Side-Chain Recognition Between a Helical Minibinder and a Polyprenyl Synthetase Family Protein

A surface that mixes aromatic and aliphatic side chains with charged ones poses two problems at once: a partner must cover the nonpolar groups closely without stranding polar groups away from water. The largely helical site studied here, on a polyprenyl synthetase family protein from Streptomyces triticiradicis, was such a surface.

Target sequence, possibly one domain of the protein: MPGCLVVRYDGELRSYAGALGIANQIHDDWLDLFGDPAALGKSPGSDVRSGRRSYALAALLASADETERKVLEGALGDPDCGDETLRRIRRIARTHGIDRTLRTEADRHARRAAAQAATWHGRWRKQAVEFFEHLPAWSVTRDR

Starting minibinder, 67 residues: MSEERAEAIERIFQRANKWIKKMAETLEEKLEALKDDDDEDAIEEALEAFLERLEDFGDSMADELLQ

A model of the two together, with the target as the first chain:
Amino acid sequence: MPGCLVVRYDGELRSYAGALGIANQIHDDWLDLFGDPAALGKSPGSDVRSGRRSYALAALLASADETERKVLEGALGDPDCGDETLRRIRRIARTHGIDRTLRTEADRHARRAAAQAATWHGRWRKQAVEFFEHLPAWSVTRDR
Amino acid sequence: MSEERAEAIERIFQRANKWIKKMAETLEEKLEALKDDDDEDAIEEALEAFLERLEDFGDSMADELLQ
């Protein structure tokens, strides 16, 4: 009765919000490094300059060889890191497929969220469920 | 689609993402506060109110997308 309902819905909401949140964060990290400056309204590379351990930078550091790692470590946390260094970092990341890996992971978590929302059909108004089903896909395909 | 329309759609989805994150946090806090009371009726009522608000929010966002 009540205890069964509470456990089910609490887990479902955590599952949806958690998966959506992870997907959003991975996509934000992707945009910061690879996004179109014109669409973003700012220059990319904020995470590099601040030294924030984004999904993108963590994956890149895990893949980089010794020479590439020195380039990355020299740039991380430097607020004056220039465009040439950022282009080099972006090129290193693309060589290791970091851009494709992050898109795959963001999409995976977005699909997890959408799948959770799909279980709400028949229980909620169709229009509301469809909104929650589509939100994750939008969240990982936006250009800003 | 016009640039103005695309921006409106973007704002709808951005607002939804922010709202869902805050909603989940609020529910966690409410359920945690009720946990020590072991009042299953209060927990059930809180969850049902949250689920109703979540459904109404989704419905409202879908309506905005159709405008």

Nothing was measured experimentally; all structures and binding effects were computational predictions. The binder met the target with two helices. In each round a script made one or two substitutions in the best binder so far, called the reference, and the variant was compared with it.

1. E55Y replaced a glutamate in the binder's second helix that lay against target Trp124 and Arg125, forming a salt bridge to the arginine and a hydrogen bond to its backbone. The predicted verdict for binding was impairment, and the starting design remained the reference. The variant could not be placed reliably on the target, so a poor fit of the bulky ring against this loop was only a conjecture.

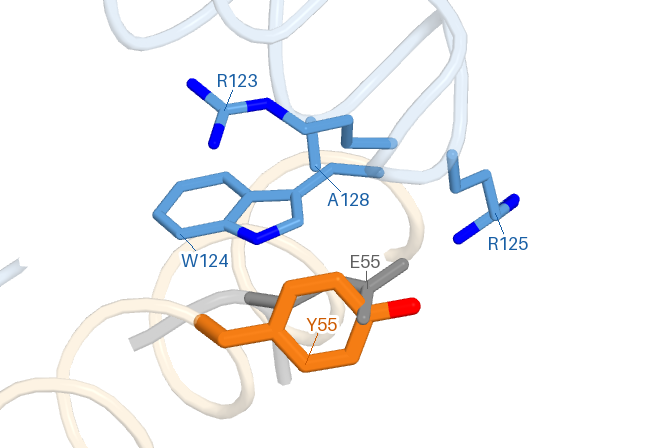
E55Y near target Trp124 and Arg125, with the old side chain gray, the new one orange and target residues blue. Throughout, dashed lines are the polar contacts of just the one model drawn; the discussion ignores those that don't recur across predictions.

2. A16L enlarged a first-helix alanine that rested on target Phe131 and Leu135. Modeling suggested looser binding than for the reference, and alanine was kept. No dependable complex emerged, but a methyl group already touching two large side chains may have left no room for leucine.

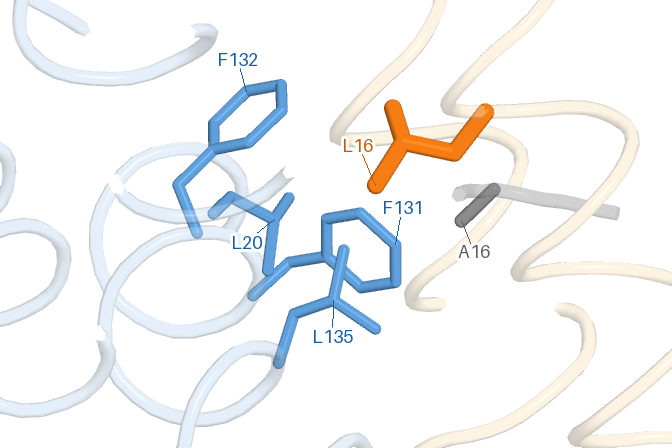
A16L beside target Leu20, Phe131, Phe132 and Leu135.

3. A16L was next paired with D59A, which removed a second-helix aspartate that formed a salt bridge with target Arg125 and hydrogen bonds with Gln127. The variant showed reduced predicted binding and was set aside. Its placement was uncertain, and since A16L had been unfavorable alone, the effect of D59A could not be separated.

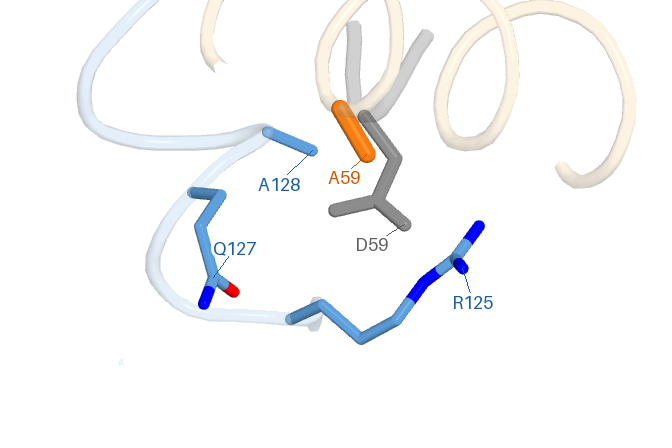
D59A beside target Arg125, Gln127 and Ala128.

4. L54K put lysine in place of a second-helix leucine that contacted target Trp124 and Phe132. The computed verdict was severe impairment of binding, and the reference stood. No reliable geometry was obtained. A likely cause was the cost of taking a charged amine out of water and setting it among nonpolar rings.

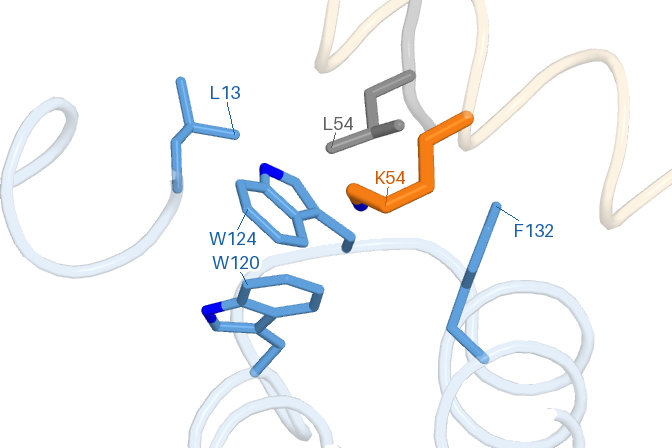
L54K among target Leu13, Trp120, Trp124 and Phe132.

5. E55Q exchanged the glutamate against target Trp124 and Arg125 for its neutral amide. The modeled complex suggested tighter binding, and the variant became the reference. Binder Gln55 lost the salt bridge but kept the packing and the hydrogen bond to the arginine's backbone, adding another through its own backbone. Binder Glu52 now paired with target Arg125, and binder Phe57 reached target Phe132. Binder Asp59 gave up packing on target Arg125 and one hydrogen bond to Gln127, but bonded to the backbone of Ala128. Given the tyrosine result, a slender polar shape seemed to matter more than charge, which neighboring acids could supply.

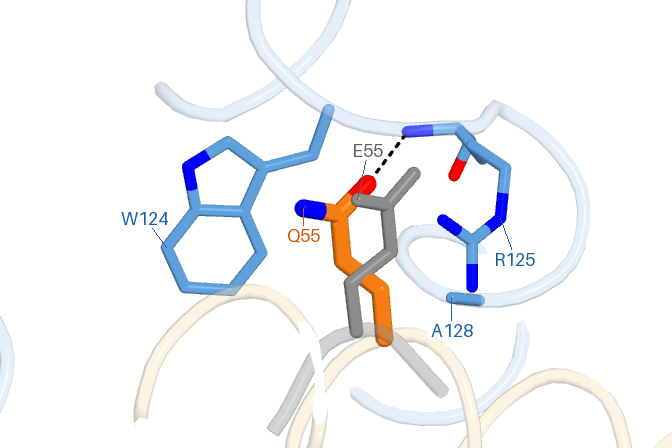
E55Q beside target Trp124, Arg125 and Ala128.

6. I12Y and F13M altered adjacent first-helix residues. The isoleucine had only grazed target Phe131, whereas the phenylalanine had lain against Phe131, Leu135 and Trp138. The variant showed greatly reduced predicted binding and was dropped. Loss of the well-surrounded ring was a plausible cause, but with two changes and no trustworthy complex, crowding by the tyrosine could not be excluded.

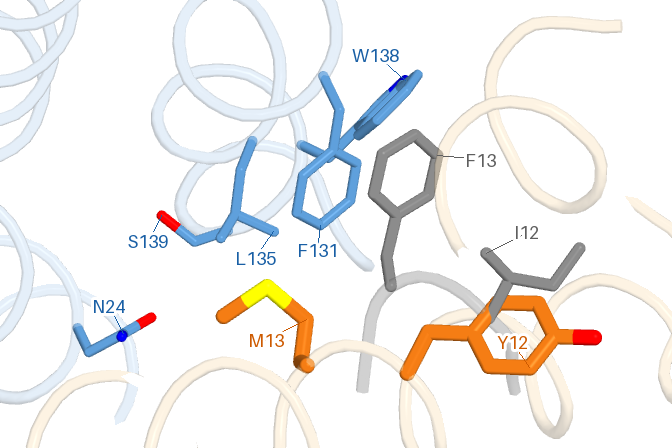
F13M and I12Y near target Phe131, Leu135 and Trp138.

7. N17S shortened a first-helix asparagine hydrogen-bonded to target Asn24 and Ser139, while D56N neutralized a second-helix aspartate paired with target Arg125. The predicted verdict was a large impairment, and neither was retained. The serine reached only Asn24, and the salt bridge became a hydrogen bond. Binder Glu10 and Phe57 left target Trp138 and Phe132, respectively, although binder Gln14 bonded to the backbone of target Arg144. Either diminished polar link might have contributed.

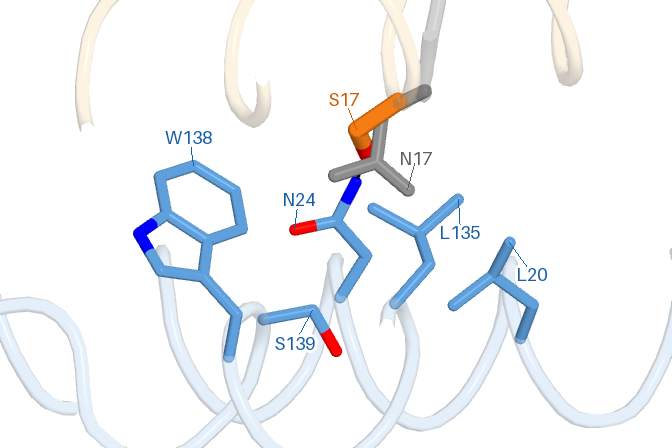
N17S near target Asn24, Leu135 and Ser139.

8. L54F placed an aromatic ring where the binder's leucine met target Trp124 and Phe132. The modeled complex suggested tighter binding, and this variant, carrying E55Q as well, became the reference. Binder Phe54 kept both partners and added target Leu13, Tyr16 and Trp120, while the backbone of binder Gln55 lost its bond to target Arg125. Together with the lysine result, this implied a hydrophobic hollow that leucine had incompletely filled.

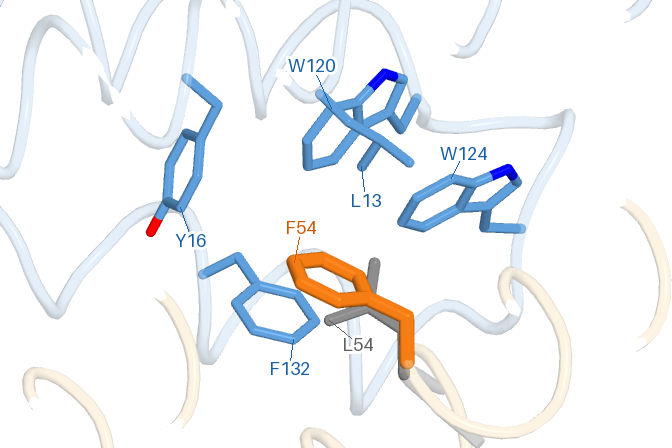
L54F among target Leu13, Tyr16, Trp120, Trp124 and Phe132.

9. E48A trimmed a second-helix glutamate that had no persistent partner on the target. The variant showed essentially unchanged predicted binding, so the reference stayed. Alanine found no partner either, and a few contacts came and went elsewhere. The carboxylate appeared dispensable.

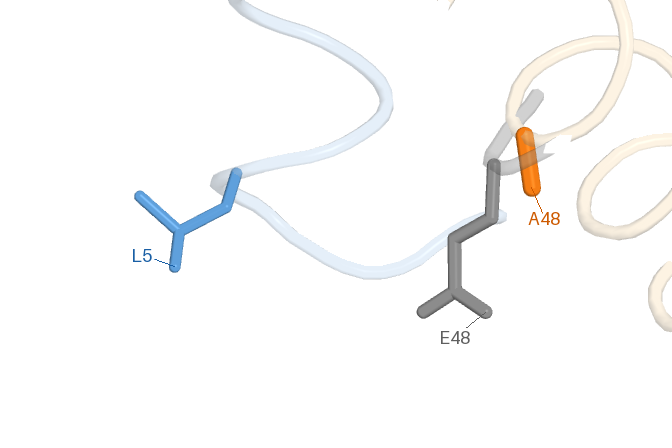
E48A near target Leu5.

10. F13N substituted a small amide for the binder ring that lay against target Phe131, Leu135 and Trp138. The computed verdict was severe impairment, and phenylalanine was kept. The asparagine touched target Leu135 and hydrogen-bonded to Ser139 but missed both aromatic residues. Binder Glu10 and Gln14 also left target Trp138, and the former lost its salt bridge to target Arg144. Binder Ile9 and Ile12 picked up contacts with the vacated rings, yet these and the new hydrogen bond apparently could not replace aromatic packing.

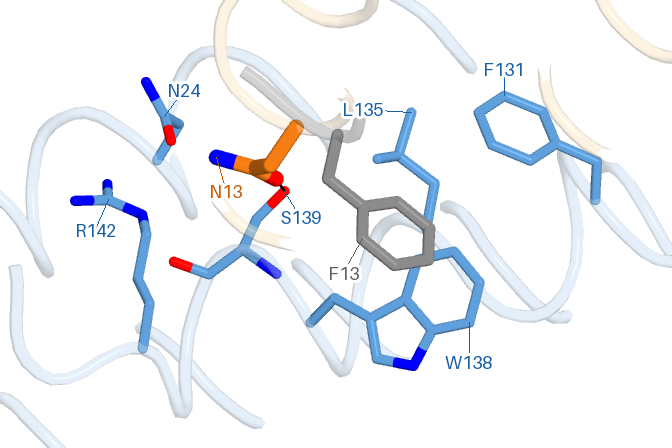
F13N near target Phe131, Leu135, Trp138 and Ser139.

11. E48P introduced proline at the binder's unengaged second-helix glutamate. The modeled complex suggested looser binding, and the reference was unchanged. Proline made no lasting target contact; binder Leu51 lost target Trp124, while binder Leu27 gained target Leu13. Because alanine had been tolerated, the likely fault lay in the backbone, where proline lacks the amide hydrogen that a regular helix requires.

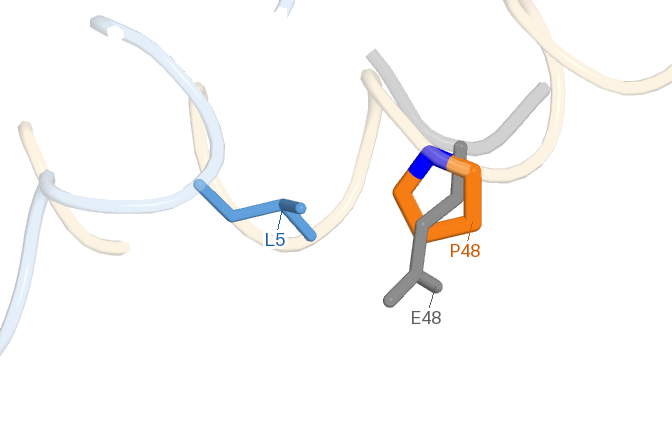
E48P near target Leu5.

12. E48K reversed the charge of the same unpartnered glutamate. The variant showed about the same predicted binding and was not adopted. Lysine made no steady contact, and the rest of the interface was undisturbed. The position thus seemed indifferent to charge, provided the residue suited a helix.

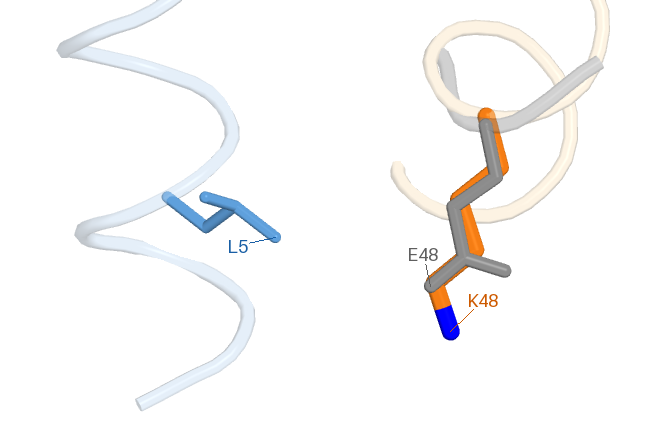
E48K near target Leu5.

13. Q14E charged a first-helix glutamine resting on target Trp138, and D59A removed the aspartate linked to target Arg125, Gln127 and Ala128. The predicted verdict was a large impairment, and both were discarded. The glutamate only brushed Trp138 and the alanine scarcely reached Ala128. Among other shifts, binder Glu10 stopped packing against target Arg144. Both substituted positions had lost interactions, so neither could be assigned the whole effect.

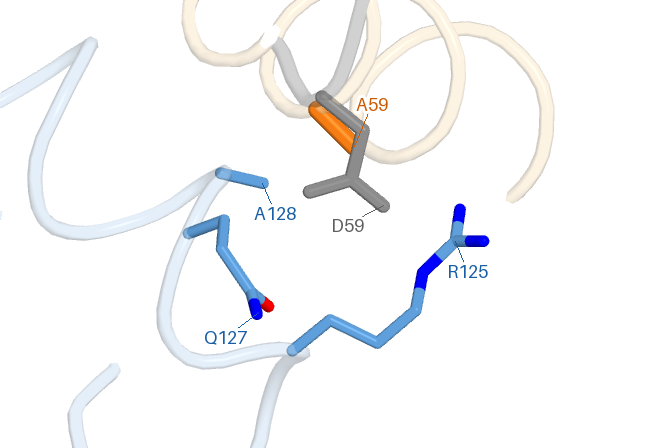
D59A with target Arg125, Gln127 and Ala128.

14. E44D removed one methylene from a second-helix glutamate that leaned on target Val6. The modeled complex suggested no appreciable change in binding, and the reference stood. Aspartate hardly reached the valine, and binder Leu27 replaced binder Phe50 against target Leu13. The valine contact was probably worth little at this position.

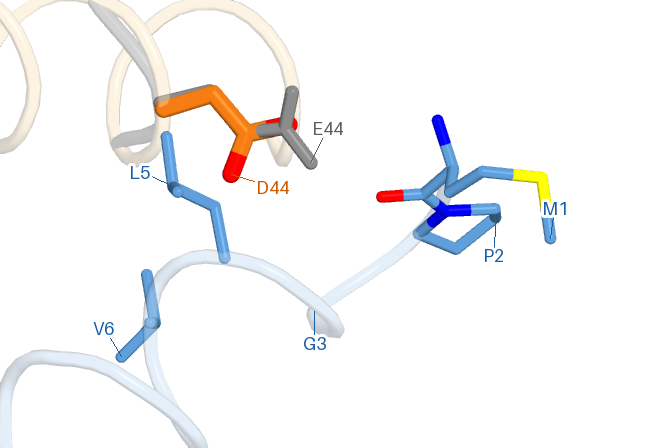
E44D near target Met1, Leu5 and Val6.

15. E44Y put a phenol ring in place of that same glutamate beside target Val6. The variant showed reduced predicted binding and was rejected. Tyrosine kept the valine contact and added a hydrogen bond to the backbone of target Met1, so the contacts did not explain the decline.

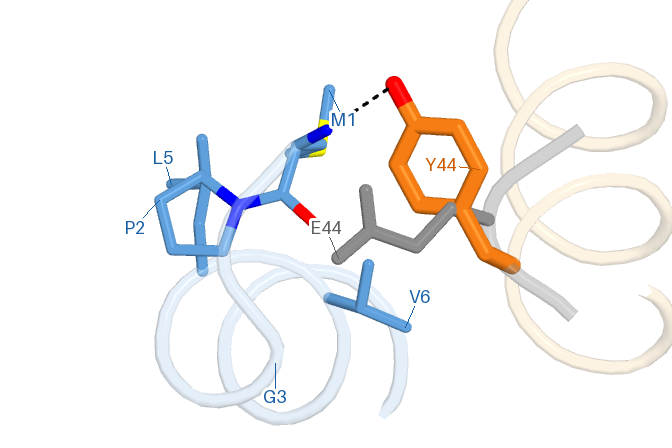
E44Y near target Met1, Pro2 and Val6.

16. D59P replaced the binder aspartate whose side chain engaged target Arg125 and the backbone of Ala128, and whose own backbone bonded to Gln127. The computed verdict was severe impairment, and aspartate stayed. The complex could not be modeled with confidence. Proline removed the carboxylate and may also have distorted the helix, and these costs could not be told apart.

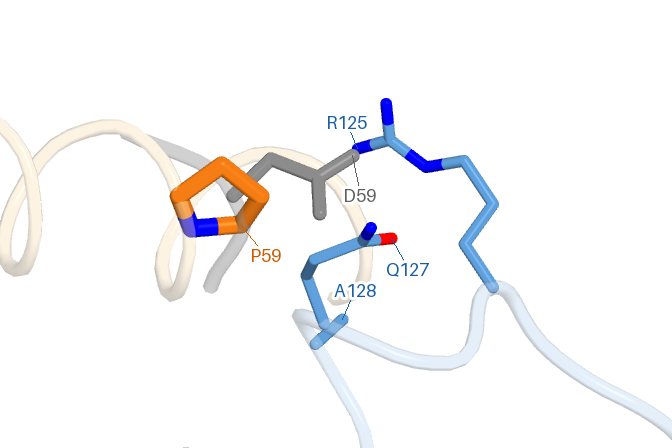
D59P beside target Arg125, Gln127 and Ala128.

17. I20V and A24T changed residues one turn apart on the first helix. The isoleucine had contacted target Tyr16, Ala17, Leu20 and Phe132, while the alanine had just grazed target Ala17. The modeled complex suggested tighter binding, and both entered the reference. Valine kept all four partners, and threonine settled against Ala17. Binder Lys35 gained a salt bridge to target Asp10, and binder Gln14 a hydrogen bond to the backbone of target Arg144, although some packing lapsed, including that of binder Phe54 on target Trp120. Redistributing bulk may have seated the helix better, but neither substitution was tested alone.

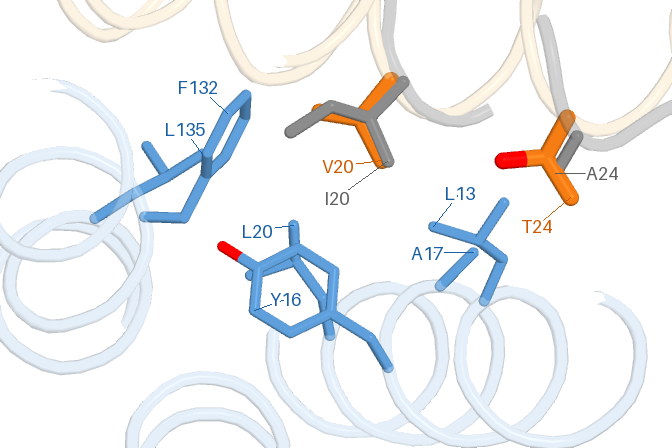
I20V and A24T near target Tyr16, Ala17, Leu20 and Phe132.

18. A62S added a hydroxyl to a second-helix alanine lying against target Gln127. The variant showed reduced predicted binding, and alanine was retained. Serine kept the contact and hydrogen-bonded to the glutamine's backbone, while binder Leu31 lost target Asp10. The new bond perhaps failed to repay the hydroxyl's desolvation and serine's weaker preference for helices.

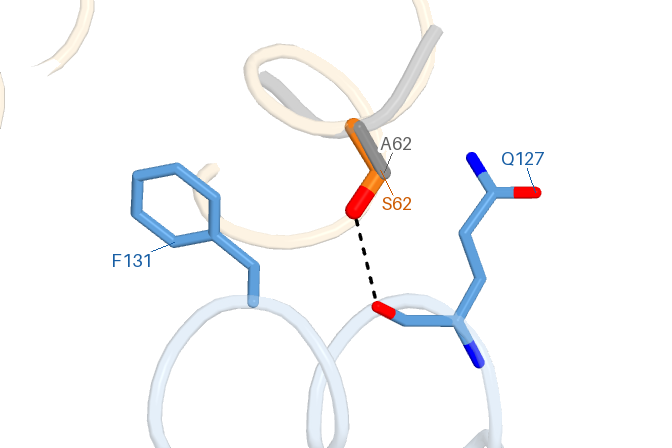
A62S beside target Gln127 and Phe131.

19. L51V shortened a second-helix leucine that touched target Tyr9, Leu13 and Trp124. The predicted verdict was essentially no change, and the reference kept leucine. Valine held Tyr9 and Trp124 but not Leu13, and several contacts shifted elsewhere. A smaller aliphatic group apparently sufficed while it still met both rings.

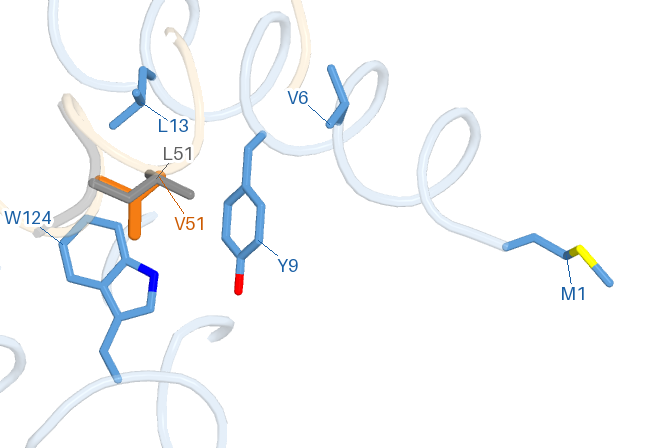
L51V among target Tyr9, Leu13 and Trp124.

The best design overall carried I20V, A24T, L54F and E55Q. It was predicted to bind far better than the starting design, and its interface was modeled with confidence.

Final sequence: MSEERAEAIERIFQRANKWVKKMTETLEEKLEALKDDDDEDAIEEALEAFLERFQDFGDSMADELLQ

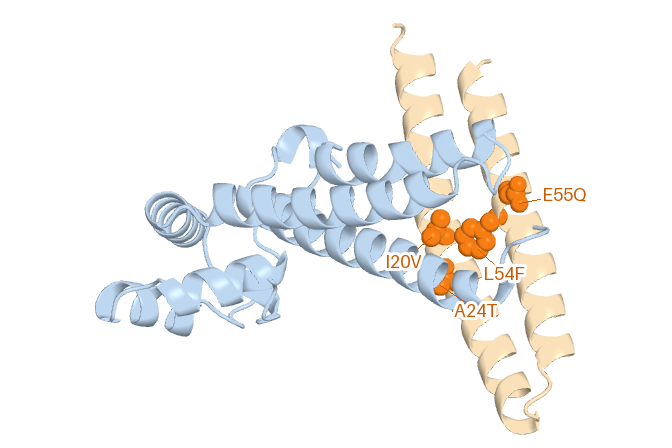
The whole final complex, with the target pale blue, the binder pale orange and side chains that differ from the start as orange spheres.

The predictions favored a binder with two aromatic anchors: Phe13 against target Phe131, Leu135 and Trp138, and Phe54 against target Leu13, Trp124 and Phe132. Around them, size had to be matched locally. Binder position 16 fared better with alanine than leucine, binder Val20 and Thr24 were favored as a pair, and position 51 accepted leucine or valine.

Among polar groups, the predictions favored neutral glutamine at binder position 55, with binder Glu52, Asp56 and Asp59 supplying negative charge around target Arg125. The best design also kept binder Asn17 bridging target Asn24 and Ser139, and binder Gln14 on target Trp138, although these two were altered only in double substitutions. Binder position 48 tolerated a negative, neutral or positive side chain, and position 44 either acid.

The predictions disfavored a polar residue or a charge in place of the anchors, proline within the second helix, tyrosine at binder positions 44 and 55, and serine at 62. An added hydrogen bond was no assurance of improvement: the favored binder covered the target's aromatic residues with well-fitted nonpolar side chains while preserving its helices and the surrounding polar network.